# Side-chain swaps in a nanobody against TusB

The target is TusB from Gammaproteobacteria, a small subunit of a sulfurtransferase complex.

Target sequence: MTDANLYLIQASFDSTTTSLAQLNAMYAPQDSVVLMGDAVLHQHHPLCAQLDKIYVLENDAEILNGHLAKNVHPIDYAAFATLCLAHQRCISLK

Starting nanobody: QWQLVESGGGLVQAGGSLRLSCTASGFTGPILLYGWYRQTAGNEREWVAFIDSGGDTVYADSVKGRFTISRDNAKNTVYLQMNSLKPEDTAVYYCAALALLSPSSDLTRPYWGQGTPVTVSS

In silico complex, binder last:
């Protein structure tokens, strides 16, 4: 278990840039980030590209049609749930 | 005050069965997911199974076909039915929950039980 936060970027496609700005203001080096739903389409956004690692669910990654950024790591539901359980708290940014 | 209370652990011979229970109480927001993890001495906790609020289940490959996770919403209890037990299943089994802080919160927290030991003798 870690004292780090897990951020869930669950915003619509149009709102995700605002959510990434919020993330950037809150993010610390040990924190983890998951892009969810249509937010995954922003994987190349500069605020995403600067992060060491970003997770996406395998089902959500399907809309990326195999075109994953180098720092984007697909995870299954079990790995996602384990990631959530490993962090001090999970914060949804919509 | 929240609680997750495990029970049902013990000693069993290989090939036998045990049913673990975990009862949740005192939560201020909805529980989104229950899980079972296990831990052997000197190792990190290993995921075993999840069940979400809709009843969908996922299992680790090492337990598929032998273990079944289920829930009883009326009792706020999650179960792990463990069949065809092997010595490799020997571990302390932990109940876990992910729950919202409140019904309208954007904040989800993990909660862990104290663990129930299971020993499978050969």
């Amino acid at each position: 278990m870690t004292d780090a936060n897990l951020y869930l970027i669950q915003a619509s496609f149009d709102s995700t840039t605002t959510s990434l700005a919020q993330l950037n203001a809150m993010y610390a080096p040990q924190d983890s980030v998951v892009l969810m739903g249509d937010a995954v389409l922003h994987q190349h956004h500069p605020l995403c590209a600067q992060l060491d690692k970003i997770y996406v669910l395998e089902n959500d990654a399907e809309i990326l049609n195999g075109h994953l950024a180098k720092n984007v790591h697909p995870i299954d539901y079990a790995a996602f749930a384990t990631l959530c359980l490993a962090h001090q708290r999970c914060i949804s940014l919509k | 005050q929240w609680q997750l209370v495990e029970s049902g652990g013990g000693l069993v011979q290989a090939g036998g069965s045990l049913r673990l229970s975990c009862t949740a109480s005192g939560f201020t927001g909805p529980i989104l997911l229950y899980g079972w993890y296990r831990q052997t001495a000197g190792n990190e906790r290993e995921w075993v199974a999840f069940i979400d609020s809709g009843g969908d289940t996922v299992y680790a490959d090492s337990v598929k076909g032998r273990f079944t996770i289920s829930r009883d919403n009326a009792k706020n209890t999650v179960y792990l039915q463990m069949n065809s037990l092997k010595p490799e299943d020997t571990a302390v089994y932990y109940c876990a929950a992910l729950a919202l802080l409140s019904p309208s919160s954007d904040l989800t927290r993990p909660y862990w039980g104290q663990g129930t030991p299971v020993t499978v003798s050969s």

The site on TusB combines a helix (Tyr77, Ala78, Ala81, Thr82, Cys84, Leu85), a strand running from Arg89 to Ser92, and the loop residues Met1, His87, Gln88 and Lys94. The nanobody covers the helix with framework and CDR side chains, while CDR3 pairs with the strand through backbone hydrogen bonds.

Numbering is sequential along each chain, with no antibody scheme. All structures and outcomes here are computed, and none is measured. Each step makes one swap in the baseline, the best design so far.

## Step 1: Thr108→Ile

Thr108→Ile in CDR3 is predicted to bind better and becomes the baseline. The backbone hydrogen bond to target Cys90 persists, and isoleucine adds side-chain packing on that residue. Binder Asp106 also gains packing against target Ser92, so a closer fit along the strand may be the reason.

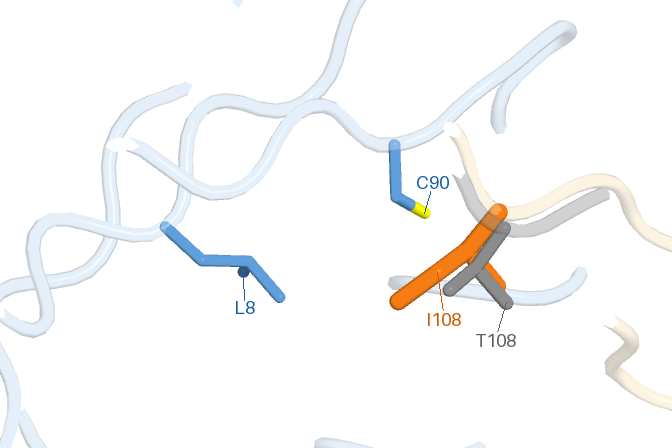
Thr108→Ile beside target Leu8 and Cys90, with the old side chain gray, the new one orange and target residues blue. Each close-up shows one of several predicted models, with close polar atoms joined by dashes; the description keeps to bonds found in a majority of the models.

## Step 2: Leu98→Ile

Leu98→Ile, also in CDR3, is computed to be strongly unfavorable. Leucine rests on target Cys84 and Leu85, whereas the variant has no reliable pose. The two side chains are equal in size, which suggests that shape matters here. Leu98 stays.

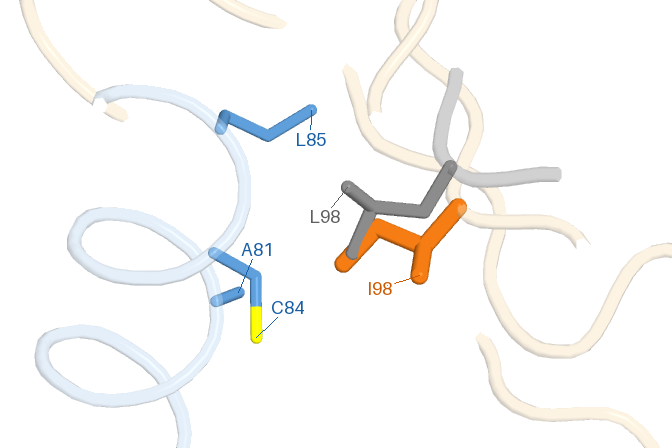
Leu98→Ile with target Ala81, Cys84 and Leu85.

## Step 3: Pro110→Leu

With Pro110→Leu, the nanobody is predicted to bind far worse. This CDR3 proline lies against target Leu85 and Gln88, and with leucine the complex cannot be modelled confidently. The ring may supply both a compact contact and a backbone restraint, and it is retained.

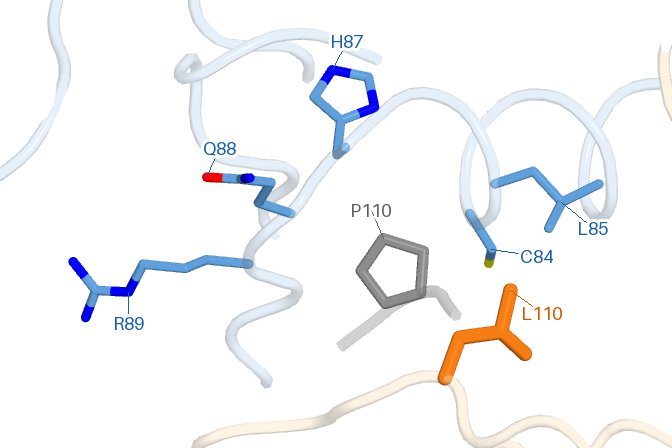
Pro110→Leu near target Leu85, His87 and Gln88.

## Step 4: Leu98→Val

Leu98→Val is computed to be very unfavorable and is dropped. No dependable pose emerges to compare with leucine's packing on target Cys84 and Leu85. Valine, like isoleucine, branches next to the backbone and may fill this space poorly.

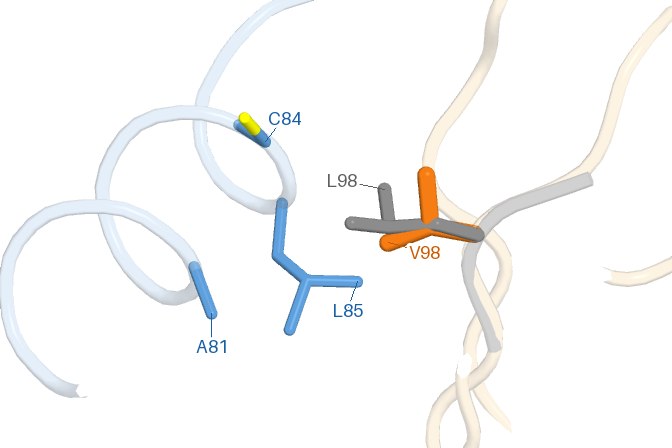
Leu98→Val laid onto the earlier pose, with target Ala81, Cys84 and Leu85.

## Step 5: Leu107→Val

The CDR3 swap Leu107→Val is predicted to bind far better, giving a new baseline. Both residues pack against target Arg89, so the contacts do not explain the gain. One possibility is that valine's preference for extended backbone steadies the segment paired with the target strand.

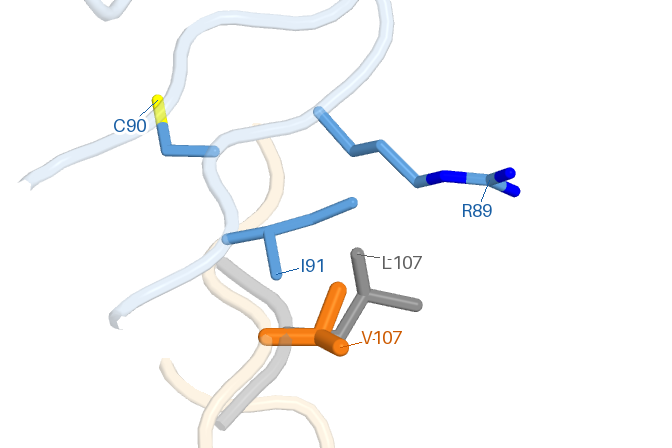
Leu107→Val alongside target Arg89, Cys90 and Ile91.

## Step 6: Phe50→Arg

In CDR2, Phe50→Arg is computed to be highly unfavorable. Phenylalanine covers target Ala78, Ala81 and Leu85, and the arginine variant cannot be placed with confidence. Burying a charge on that nonpolar patch is probably costly. The baseline keeps Phe50.

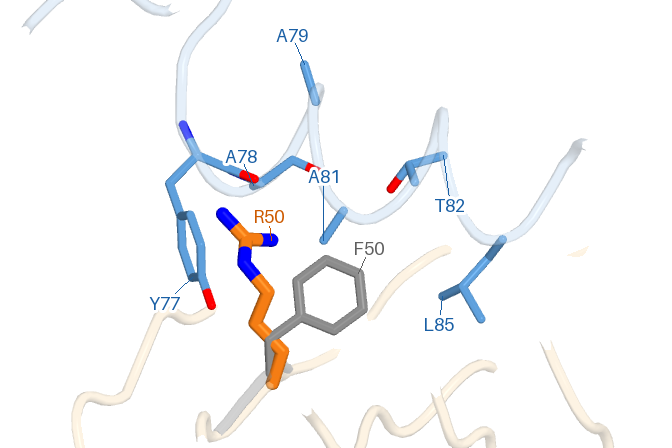
Phe50→Arg overlaid on the earlier pose, near target Ala78, Ala81 and Leu85.

## Step 7: Ala96→Leu

Ala96→Leu is predicted to bind much worse, so alanine remains. Its methyl group, at the base of CDR3, touches target Leu85. Leucine yields no trustworthy pose, plausibly because there is no room for it.

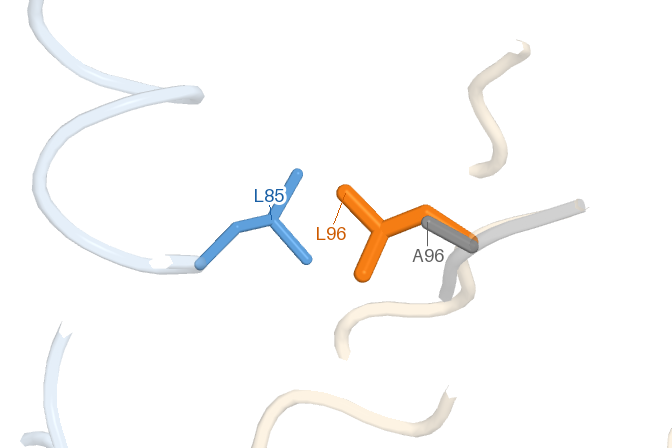
Ala96→Leu placed on the earlier pose, next to target Leu85.

## Step 8: Ile108→Ser

Ile108→Ser is computed to be favorable and is carried forward with Val107. By this point isoleucine's only contact is the backbone hydrogen bond to target Cys90, which serine keeps.

The differences appear elsewhere. Binder Leu33 moves from target Tyr77 to Ala81 and Leu85, and binder Asp52 gains a hydrogen bond to Tyr77. Binder Tyr37 loses its hydrogen bond to target Thr82, and binder Leu98 leaves Leu85. Since isoleucine outranks threonine in an earlier background, polarity gives no simple rule, and the gain may come from this wider resettling.

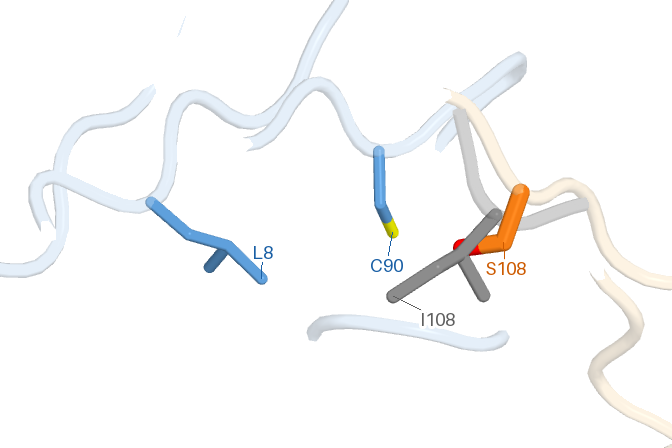
Ile108→Ser beside target Leu8 and Cys90.

## Step 9: Arg109→Gly

The Arg109→Gly variant is predicted to bind far worse and is set aside. This CDR3 arginine only grazes target Gln88 and Arg89, yet glycine leaves the pose uncertain. Such faint contacts do not account for the loss, so arginine may instead help shape the loop.

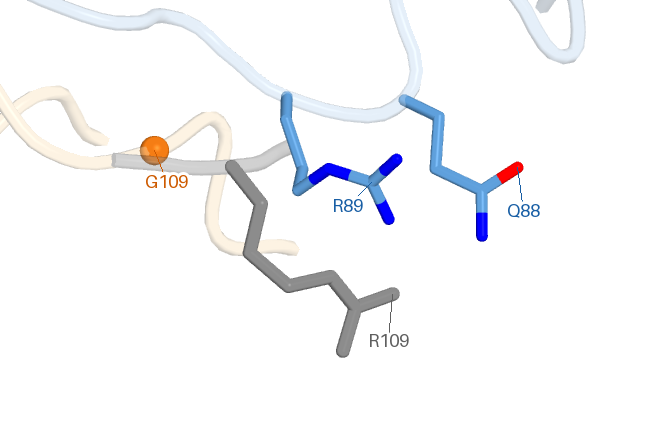
Arg109→Gly with target Gln88 and Arg89.

## Step 10: Leu33→Glu

Leu33→Glu in CDR1 is computed to be strongly unfavorable. Leucine sits on target Ala81 and Leu85, while glutamate gives no convincing complex. A carboxylate there would likely shed water without finding a polar partner. Leucine is kept.

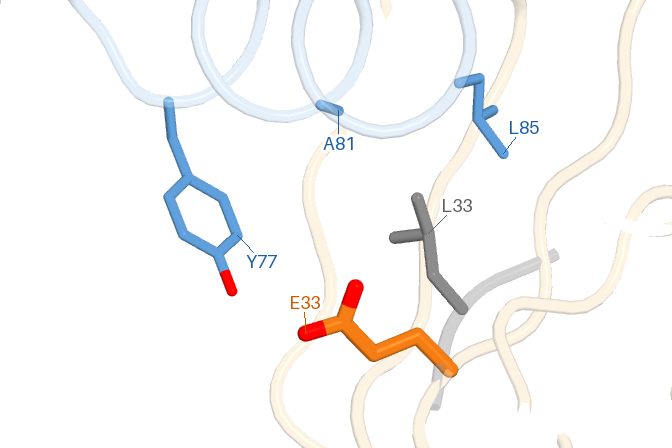
Leu33→Glu near target Tyr77, Ala81 and Leu85.

## Step 11: Val107→Ile

Val107→Ile is predicted to bind about equally well, leaving valine in the baseline. Valine now contacts target Arg89 and Ile91, and isoleucine only Arg89. Both are β-branched, unlike the original leucine, which fits the idea that strand preference matters here.

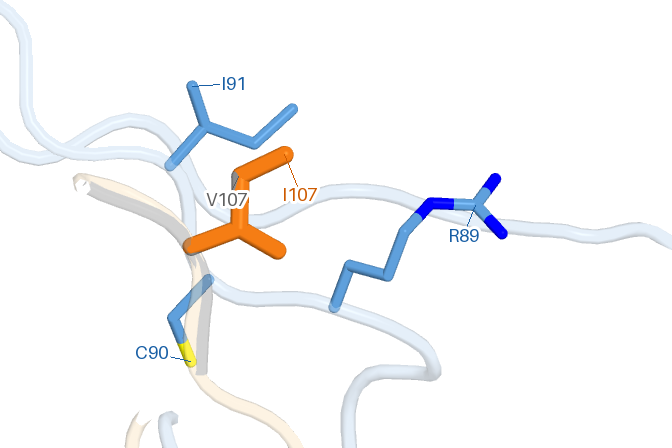
Val107→Ile alongside target Arg89, Cys90 and Ile91.

## Step 12: Arg109→Trp

Arg109→Trp is computed to be very unfavorable, and arginine stays. Its light brush with target Gln88 and Arg89 gives way to an unreliable pose. With both glycine and tryptophan faring badly, the position may need a flexible, polar side chain.

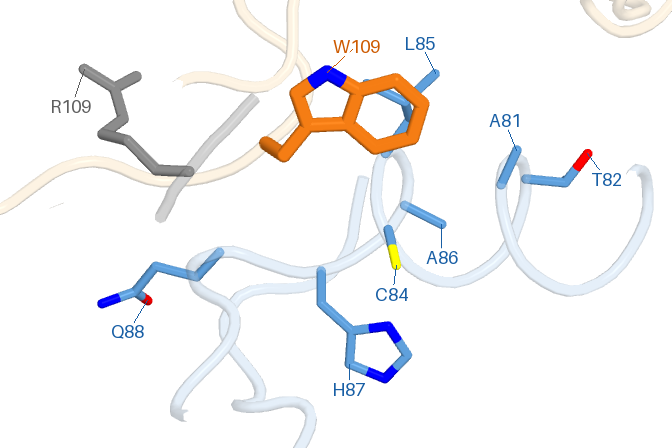
Arg109→Trp superimposed on the earlier pose, near target Leu85, His87 and Gln88.

## Step 13: Leu98→Val

Repeated with Val107 and Ser108 present, Leu98→Val is again predicted to bind far worse and is not kept. This time there is a pose, in which valine touches target Leu85 in place of leucine's contact with Cys84. Binder Leu33 shifts from target Leu85 to Tyr77, binder Asp52 loses its hydrogen bond to Tyr77, and binder Tyr37 regains one to target Thr82. Much of step 8's rearrangement is undone, suggesting that leucine's reach to Cys84 helps seat the nanobody.

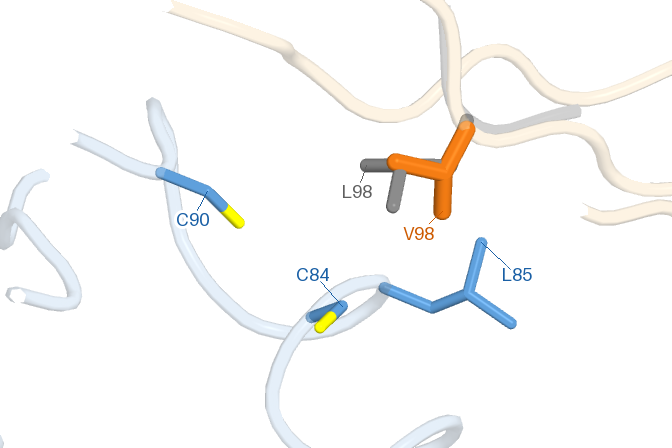
Leu98→Val with target Cys84, Leu85 and Cys90.

## Step 14: Pro110→Ala

Pro110→Ala is computed to be unfavorable, so the baseline stands. Proline now touches target Met1, Leu85 and His87, and alanine holds only Leu85. The penalty is milder than with leucine, perhaps because a small residue still fits.

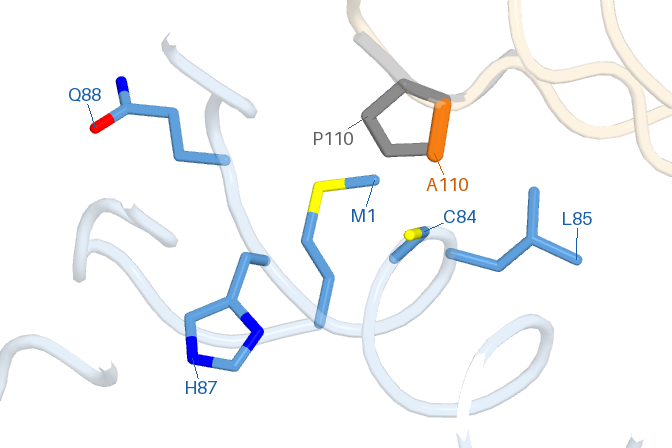
Pro110→Ala near target Met1, Leu85 and His87.

## Step 15: Pro110→Ile

With Pro110→Ile, predicted binding is much worse, and proline stays. No credible pose replaces the packing on target Met1, Leu85 and His87. As with leucine, extra bulk probably compounds the loss of the ring.

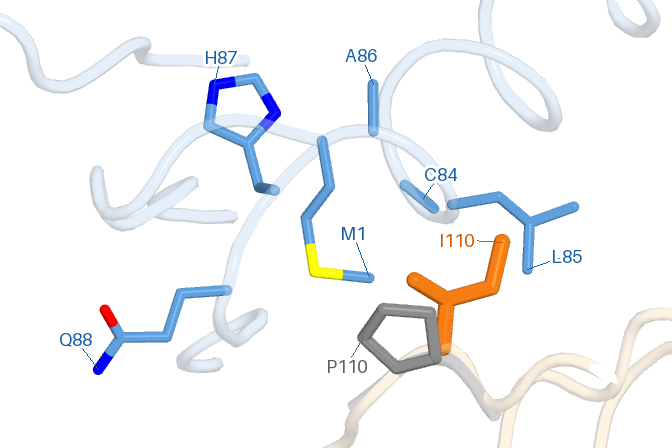
Pro110→Ile laid onto the earlier pose, with target Met1, Leu85 and His87.

## Step 16: Pro110→Phe

Pro110→Phe is computed to be highly unfavorable and is discarded. The variant cannot be positioned reliably, and the space proline occupies between target Met1, Leu85 and His87 seems too tight for an aromatic group.

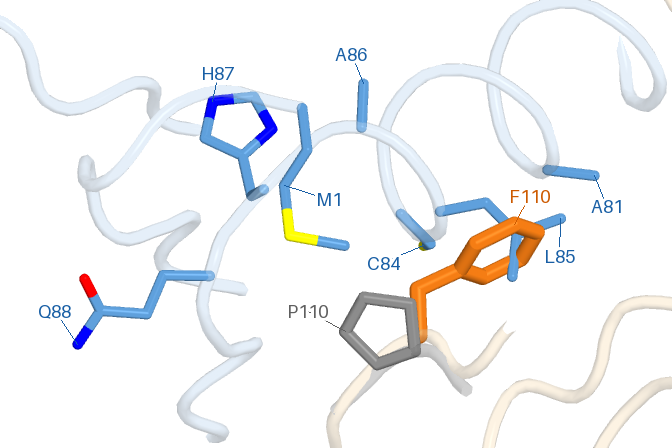
Pro110→Phe overlaid on the earlier pose, among target Met1, Leu85 and His87.

## Step 17: Asp106→Asn

Asp106→Asn in CDR3 is computed to be roughly neutral, so aspartate remains. Both residues pack on target Ser92 and pair with its backbone. Asparagine adds a side-chain hydrogen bond to that backbone and removes a charge, with no evident net benefit.

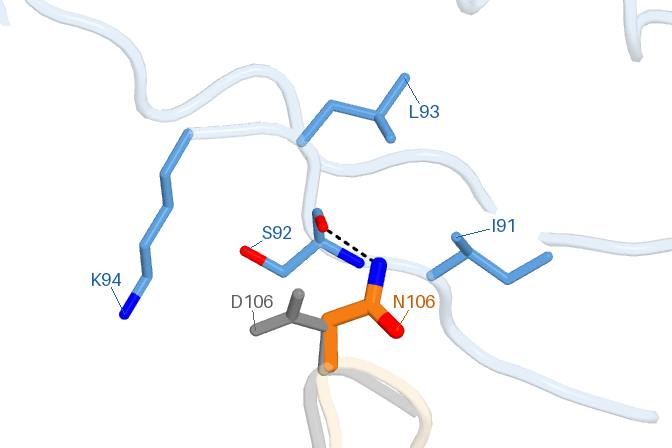
Asp106→Asn beside target Ile91, Ser92, Leu93 and Lys94.

## The best design and what TusB wants

The best design is the one from step 8. It carries Leu107→Val and Thr108→Ser relative to the start and is predicted to bind far better, with a confidently modelled interface.

Final nanobody: QWQLVESGGGLVQAGGSLRLSCTASGFTGPILLYGWYRQTAGNEREWVAFIDSGGDTVYADSVKGRFTISRDNAKNTVYLQMNSLKPEDTAVYYCAALALLSPSSDVSRPYWGQGTPVTVSS

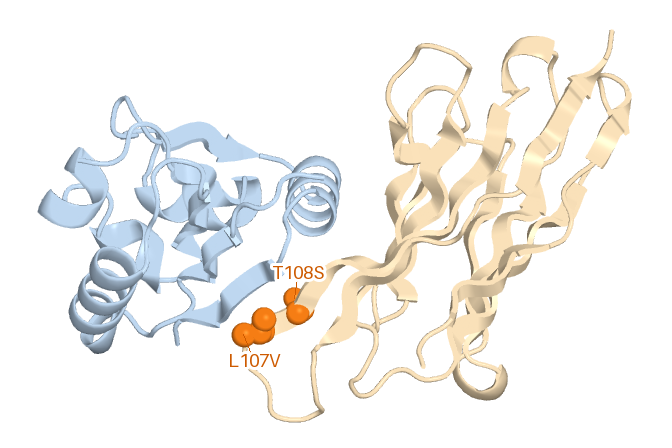
The final complex, with TusB pale blue, the nanobody pale orange and side chains that differ from the start as orange spheres.

On the target helix, the predictions favor closely fitted nonpolar side chains around Ala81, Cys84 and Leu85: binder Leu33, aromatic Phe50, small Ala96 and leucine specifically at 98. Binder Tyr37, Trp47, Asp52 and Val58 also contact the helix, though no swap tests them.

Along the target strand, they favor backbone pairing through binder positions 106 and 108, with β-branched valine or isoleucine between them. Aspartate and asparagine serve equally at 106, and serine is preferred at 108 in the Val107 background. Arg109 and Pro110 outrank every replacement tried.

The changes they disfavor are charge at 33 or 50, bulk at 96 or 110, β-branching at 98, and replacing Arg109 just because it makes little contact.